# Editing a minibinder against a Eubacteriales cell wall hydrolase

Target, a cell wall hydrolase/autolysin (possibly one domain of it): MPNKLVVLDPGHGGRDSGATGNGLLEKNITLDIAKRVAARLAAYNVNVRLTRDNDTYISLSARANFANHLGADYFLSIHINAGGGTGFESYIYNGPVSPETSRFRSIIHRNIMNFLDDYGVVNRGEKTANFAVLRETGMPAVLIENLFIDTAKDAALLKDPEFINGLSEAITGGIVWALNLTAKPTTPAPTPTPQPTPAPTGPPETVSSWDPQGEVAKLKEAGFIVDDHPADAPLTWGEFAAVMNRLINVLNIKNNS

Starting binder, 63 residues: MYTLAELQDLDQAMFYFDFAVEDYENGGRLSENESGEKNTREEALENVEDRLARLEAALRAMQ

Backbone model:
């Protein structure tokens, strides 16, 4: 069975700082949390991708459609709240959702609140909303609002690395529980003898969703490359620039210089 | 030889660029801004330009 795929969506980024308050920018906190969660999930049998891993702007629809493009099994959007309240809340889509979406949210919310209760953080409840990232994703999707950046006591916790680490652990634990993930085995020291590749066991194997040679063939058929290329061949800057210039010309997007 | 991570970063950069271009060709109607309104054609063009710059950065990181 292939590992499940989780997409983590650190809210905002780039020119969109998100909420601000008490010397904090939401975009930085959401990215920090997402990276900590991804690092912890590396110990488990799960694939993890982030909608961004640096300070860049991504539109709401692009985040959702990237998760759809990857065929993600679970989507978690990470935000910090604003508007003078206090505490933690979670959201699922306010239209029809699968029972599994409701289950994933309940598990995430409960596990996070088990941690947050030690800090006296208010449980603002499990809510629904018409947010684009929840509406446009094709898999169970949850958005979490992790305290209020503009409320002094909440911001003090958000500035505390021990709190952020514990919150990230609680989010991770919720994902592990909701997806029933197993830990990776401890890897012993490698044996010096190379292991032979297993022989195919019958008819051509069913191709996984990752088919890099097939992707190269699609580009050739579409006219973006003219020669056959092994999928593992190095790509030069010149070759990439040529492909990109052909894309720009097809799309009628002018260089604005 | 490129690592899996480098190829995944390139795929992600290409996906966002393609999405931004499609949105621009549809007048921004495929994307919402922070107010829940569709992007304008001008905002969509700005996103295309941003995504092209990010795609170039992804390629530079692979050298």
């Amino acid at each position: 069975m292939p590992n499940k795929l989780v997409v983590l969506d650190p809210g905002h980024g780039g020119r969109d700082s998100g909420a601000t308050g008490n010397g904090l920018l939401e975009k930085n906190i959401t990215l920090d949390i997402a990276k900590r969660v991804a690092a912890r999930l590396a110990a488990y049998n799960v694939n993890v991708r982030l909608t961004r891993d640096n300070d860049t702007y991504i539109s709401l629809s692009a985040r959702a459609n990237f998760a759809n493009h990857l065929g993600a099994d679970y989507f978690l959007s990470i935000h910090i709240n604003a508007g003078g309240g206090t505490g933690f809340e979670s959201y699922i889509y306010n239209g029809p959702v699968s029972p599994e979406t409701s289950r994933f949210r309940s598990i995430i919310h409960r596990n996070i609140m088990n941690f947050l209760d030690d800090y006296g953080v208010v449980n603002r409840g499990e809510k629904t909303a018409n947010f684009a990232v929840l509406r446009e994703t094709g898999m169970p999707a949850v958005l979490i609002e992790n305290l209020f950046i503009d409320t002094a006591k909440d911001a003090a916790l958000l500035k505390d690395p021990e709190f952020i680490n514990g919150l990230s652990e609680a989010i991770t634990g919720g994902i592990v529980w909701a997806l029933n993930l197993t830990a990776k085995p401890t890897t012993p020291a490698p044996t010096p003898t190379p292991q032979p590749t297993p022989a195919p066991t019958g008819p051509p194997e069913t191709v996984s969703s990752w088919d890099p040679q097939g992707e190269v063939a699609k580009l050739k058929e579409a006219g973006f490359i003219v020669d056959d290329h092994p999928a593992d061949a190095p790509l030069t800057w010149g070759e990439f620039a040529a492909v990109m210039n052909r894309l720009i010309n097809v799309l009628n997007i002018k260089n604005n210089s | 030889m490129y690592t899996l991570a480098e190829l995944q970063d390139l795929d992600q950069a290409m996906f966002y660029f393609d999405f931004a271009v499609e949105d621009y060709e549809n007048g921004g109607r495929l994307s919402e801004n922070e107010s829940g309104e569709k992007n304008t054609r001008e905002e969509a063009l700005e996103n295309v330009e941003d995504r092209l710059a990010r795609l170039e950065a992804a390629l530079r990181a692979m050298q």

The binder had two helices joined by a loop. Helix 1 lay along target Ser61 to His69 and reached the strand carrying target Arg49. The loop and helix 2 faced target loops around Arg15 and Tyr57. Below, residues belong to the binder unless marked as the target's.

Nothing was measured: structures were computed, and binding changes reflect a model's assessment of each interface. Each variant was compared with the parent sequence, the best design up to that point.

## Helix 1 and the target's Arg49 strand

Variant 1 had lysine in place of Leu10, aspartate in place of Gln12, alanine in place of Leu52 and lysine in place of Arg54. It was expected to be a much weaker binder, and could not be placed reliably. Gln12 had hydrogen-bonded to target Arg49 and the backbone of target Leu50 and Thr51. Aspartate is shorter and lacks the amide donor, so it may have broken that network.

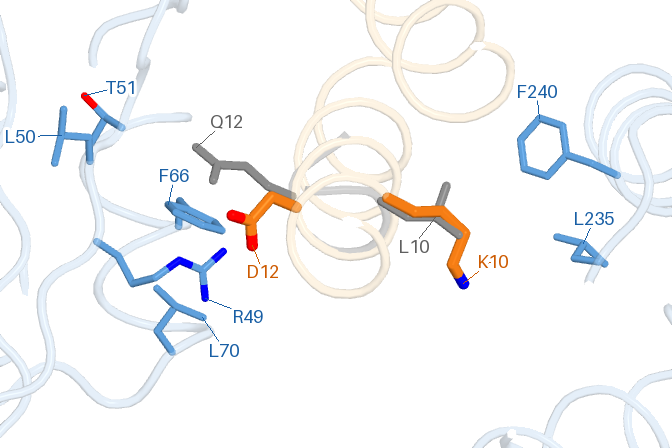
Asp12 and Lys10 overlaid on the parent pose near target Arg49, Leu50 and Thr51, with old side chains gray, new ones orange and target residues blue. These views use one predicted model apiece and draw its polar contacts as dashes; the text goes by what most predictions agree on, which may be fewer bonds.

Variant 2 put methionine in place of Phe19, leucine in place of Glu25, alanine in place of Arg51 and methionine in place of Glu56. Binding was expected to stay about the same. Met19 kept Phe19's packing on target Ala62 and Asn65. Arg51's hydrogen bonds to target Thr56 and Tyr57 vanished, perhaps offset by a new salt bridge from Glu46 to target Arg15.

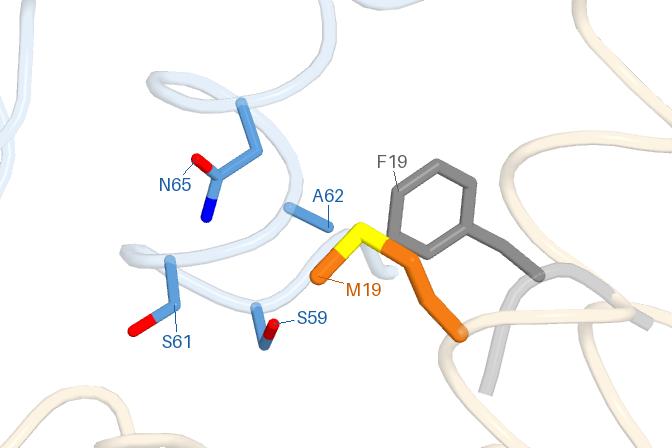
Methionine in place of Phe19, beside target Ser61, Ala62 and Asn65.

With tryptophan in place of Gln8 and valine in place of Arg60, variant 3 was expected to be a far weaker binder. Its position on the target was uncertain. Gln8 had rested against target Arg49, where an indole might be too bulky. Arg60 had no steady contact, but valine is a poor helix former.

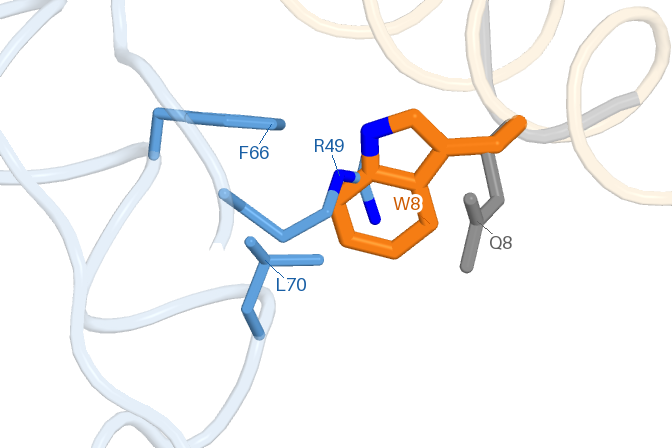
Trp8 overlaid on the parent pose, near target Arg49 and Phe66.

## The faces toward target Arg15 and His69

Variant 4 carried tyrosine in place of Glu34, phenylalanine in place of Val48, glutamate in place of Asp50 and tyrosine in place of Gln63. A much weaker binder was expected, with no dependable pose. Glu34 had sat against target Asp16, and Asp50 had paired with target Arg15. Added bulk or altered reach could have disturbed either spot.

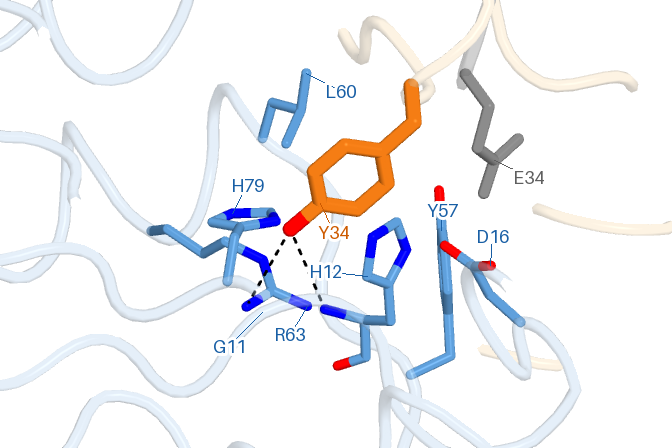
Tyrosine in place of Glu34, near target His12, Asp16 and Tyr57.

In variant 5, glutamate stood in place of Asp11, tyrosine in place of Phe15, tryptophan in place of Phe17 and serine in place of Glu49. It was expected to be a far weaker binder, and the model could not settle on an arrangement. Asp11 had hydrogen-bonded to target His69, while Phe15 had lain across target Asn65, Phe66 and His69. That patch may have had little room for a hydroxyl.

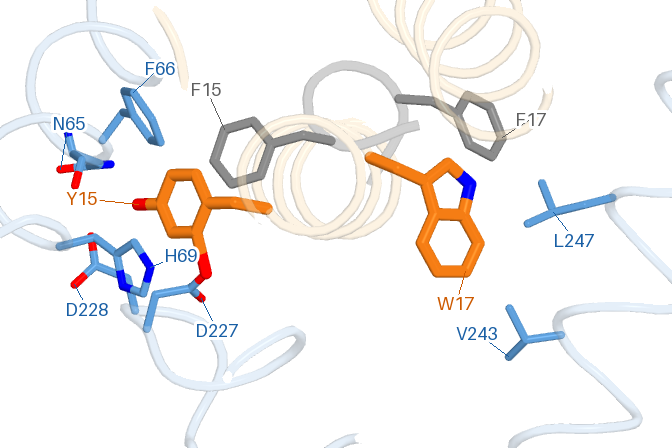
Tyr15 and Trp17, with target Asn65, Phe66, His69 and Val243.

Variant 6 had aspartate in place of Asn47, arginine in place of Glu49, histidine in place of Arg51 and methionine in place of Arg54. It was expected to be a much stronger binder. Position 47 exchanged a hydrogen bond with target Arg15 for a salt bridge, and Glu46 formed another as the pose shifted. Both replaced arginines lost their hydrogen bonds around target Thr56. Better charge matching near target Arg15 plausibly outweighed this, although no edit was isolated. All four were carried forward.

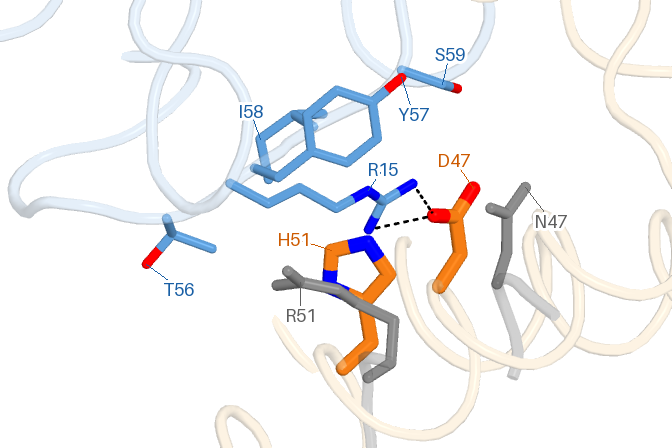
Asp47 and His51, beside target Arg15, Thr56 and Tyr57.

## Tyr16 and the connecting loop

Variant 7 combined glutamine in place of Tyr2, tryptophan in place of Tyr16, alanine in place of Asp18 and asparagine in place of Ser31. The expectation was a far weaker binder, without a trustworthy pose. Tyr16 had nestled among target Ile58, Ala62 and Phe66, and Ser31 had hydrogen-bonded to target Ser59. Larger side chains may have fitted neither site.

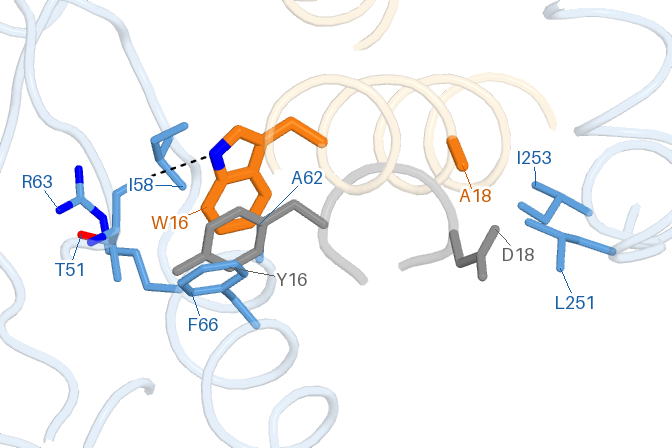
Trp16 and Ala18, with target Thr51, Ile58, Ala62 and Phe66.

Glutamate in place of Asp18, alanine in place of Glu32 and arginine in place of Glu43 gave variant 8, expected to be a weaker binder. Ala32 lost Glu32's salt bridge to target Arg135, its packing on target Ala132 and its backbone hydrogen bonds to target Leu60 and Ser61. Arg43 also brought positive charge near target Arg15, probably adding repulsion.

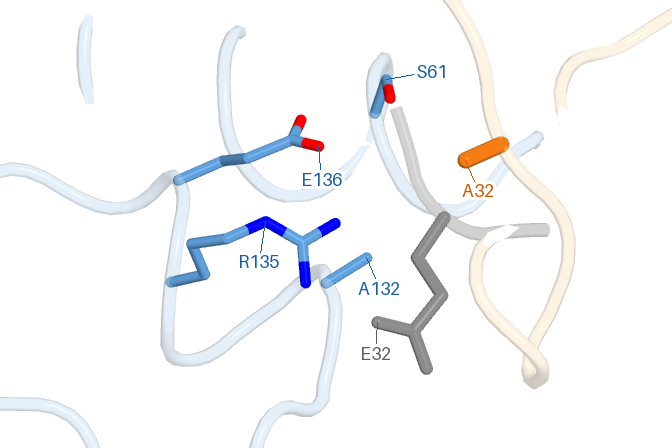
Alanine in place of Glu32, near target Ser61, Ala132 and Arg135.

Variant 9 used leucine in place of Gln8, phenylalanine in place of Tyr16, aspartate in place of Glu43 and valine in place of Leu52. It was expected to be a weaker binder. Phe16 kept the packing but lacked the hydroxyl that had bonded to the target's Thr51 backbone. Leu8 only grazed target Arg49, and Glu32's backbone bonds disappeared. Any of these losses could have contributed.

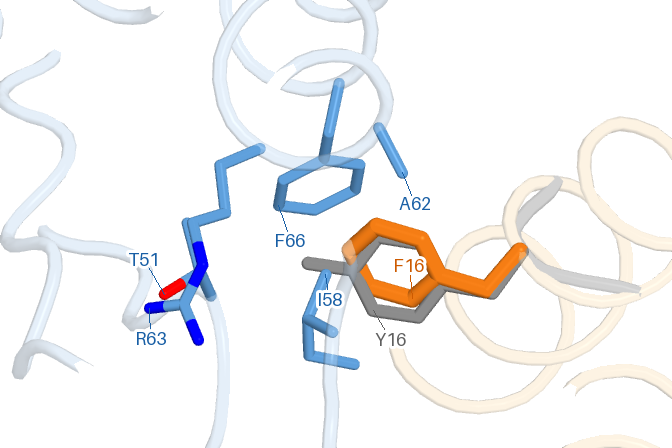
Phe16 near target Thr51, Ile58 and Phe66, with the parent overlaid on the new pose.

## Loop positions 32 and 34

With arginine in place of both Glu32 and Glu34, and alanine in place of His51, variant 10 was expected to be a stronger binder. Arg34 removed a like-charge pairing with target Asp16 and gained a backbone hydrogen bond to target Tyr57. Arg32 kept its backbone bonds but now sat near the like-charged target Arg135, so its benefit was unclear. His51 had made little contact. This became the parent sequence.

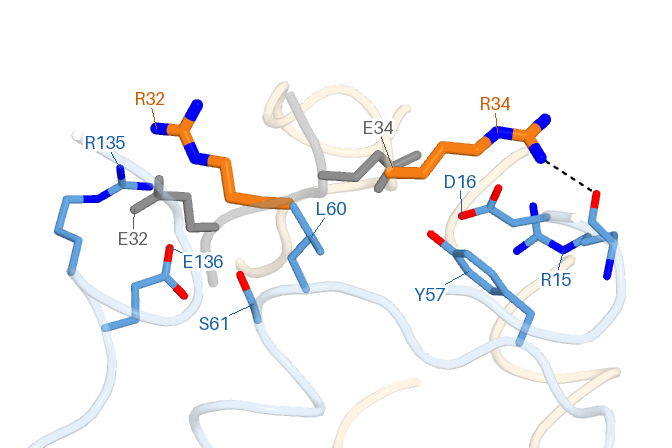
Arg32 and Arg34, with target Asp16, Tyr57, Leu60 and Arg135.

Variant 11 placed tyrosine in place of Gln12, leucine in place of Phe19 and asparagine in place of both Arg32 and Arg34. A far weaker binder was expected, and no convincing complex emerged. All four positions had touched the target, so the cause stayed open, though both variants that replaced Gln12 had now fared badly.

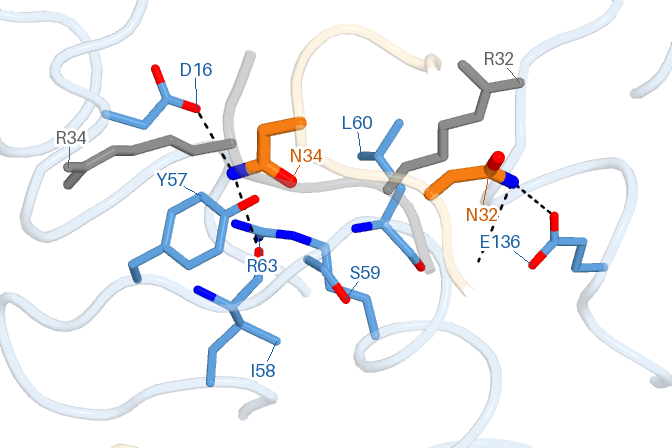
Asn32 and Asn34, near target Asp16, Tyr57 and Leu60.

Variant 12 had leucine in place of Phe17, glutamine in place of Arg32, histidine in place of Arg34 and proline in place of Asp50. It was expected to be a weaker binder. Gln32 and His34 hydrogen-bonded to target Arg135 and Asp16 respectively, but both positions lost their backbone bonds. Pro50 gave up the salt bridge to target Arg15 and may have distorted helix 2.

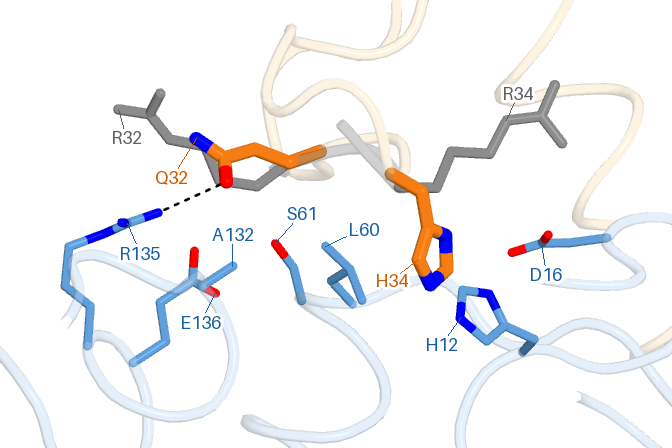
Gln32 and His34, beside target His12, Asp16 and Arg135.

Variant 13 carried tyrosine in place of Asp11, alanine in place of both Arg34 and Glu43, and aspartate in place of Glu46. It was expected to be a much weaker binder. Although Tyr11 engaged target His69, Ala34 lost the backbone bond to target Tyr57 and scarcely reached target Asp16. A loosened loop was a plausible cause.

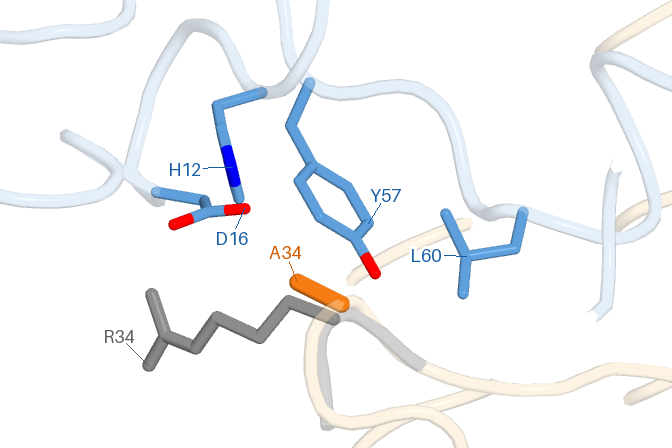
Ala34 near target Asp16, Tyr57 and Leu60, with the parent overlaid on the new pose.

Glutamate in place of Asp11 and threonine in place of Arg34 gave variant 14, expected to be a stronger binder. Thr34 kept the backbone bond to target Tyr57, hydrogen-bonded to target Asp16 and packed against target Tyr57 and Leu60. Its hydroxyl and methyl seemed to suit this partly polar, partly greasy spot. Glu11 made no steady contact, leaving threonine the likelier contributor. Both edits were kept.

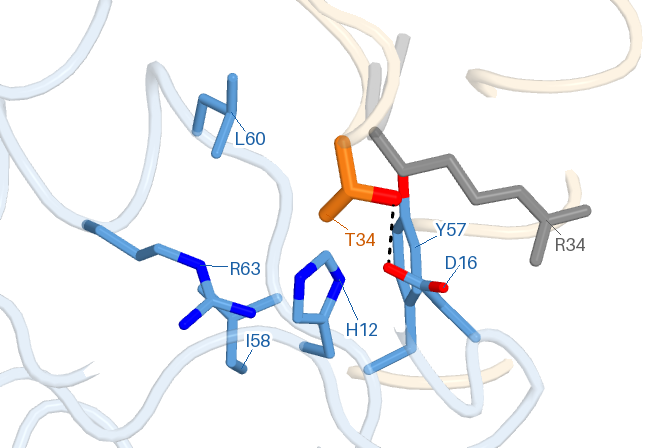
Thr34 near target Asp16, Tyr57 and Leu60, with the parent overlaid on the new pose.

## Around target Ser59 and Ser61

Variant 15 put valine in place of Phe19 and tryptophan in place of Glu46. A much weaker binder was expected. Of Phe19's partners, Val19 reached only target Ala62, and Trp46 merely brushed target Arg15, which Glu46 had packed against. Ser31 and Thr34 lost their hydrogen bonds as the pose moved. Valine may have been too short where methionine had been tolerated.

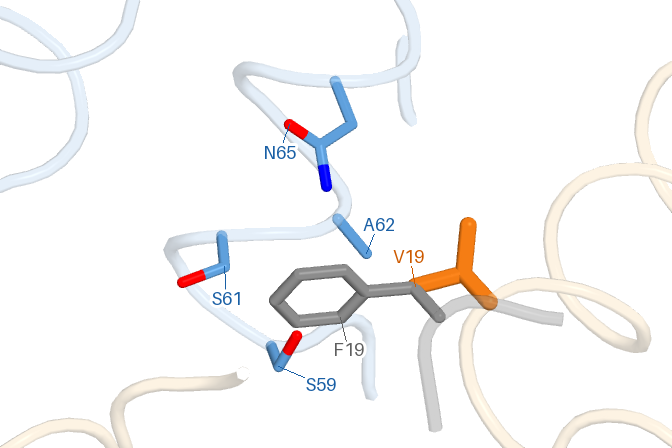
Valine in place of Phe19, beside target Ser61, Ala62 and Asn65.

With glycine in place of Leu30 and valine in place of Arg60, variant 16 was expected to be a far weaker binder. Neither position had much direct contact, yet Ser31 switched partners and Arg32 lost its backbone bonds. Glycine may have loosened the loop. However, both variants containing Val60 fared badly, so an effect on helix 2 was also possible.

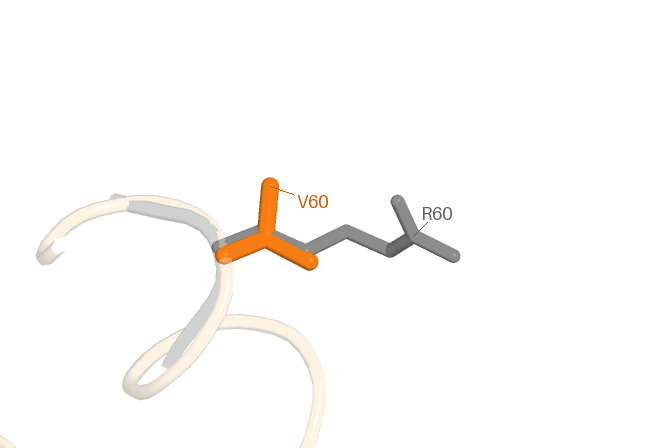
Valine in place of Arg60, with the parent overlaid on the new pose and no target residue close enough to draw.

## What this target wants

The best design was variant 14, expected to be a much stronger binder than the start: MYTLAELQDLEQAMFYFDFAVEDYENGGRLSRNTSGEKNTREEALEDVRDALAMLEAALRAMQ

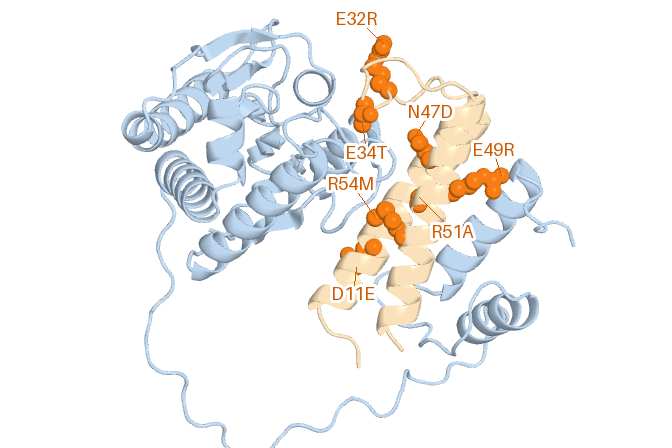
The final complex, with the target pale blue, the binder pale orange and side chains differing from the start as orange spheres.

Its confidently modelled interface also included Phe17 and Tyr24 against the target's Val243 to Val250 helix, with Asp18, Glu22 and Glu25 pairing with target Arg246. No variant isolated these contacts.

On helix 1, the predictions favored glutamines at 8 and 12 beside target Arg49, phenylalanine at 15, tyrosine with its hydroxyl at 16, and a large hydrophobic side chain at 19. In the loop, they favored Ser31, intact backbone bonds at 32, and threonine at 34. On helix 2, they favored acids at 46, 47 and 50 around target Arg15, while the arginines at 51 and 54 were dispensable.

Although the evidence came from combined edits, the predictions argued against extra bulk at 8, 12, 15 and 16, very short side chains at 19, 32 and 34, glycine at 30, proline at 50, valine at 60, and positive charge beside target Arg15.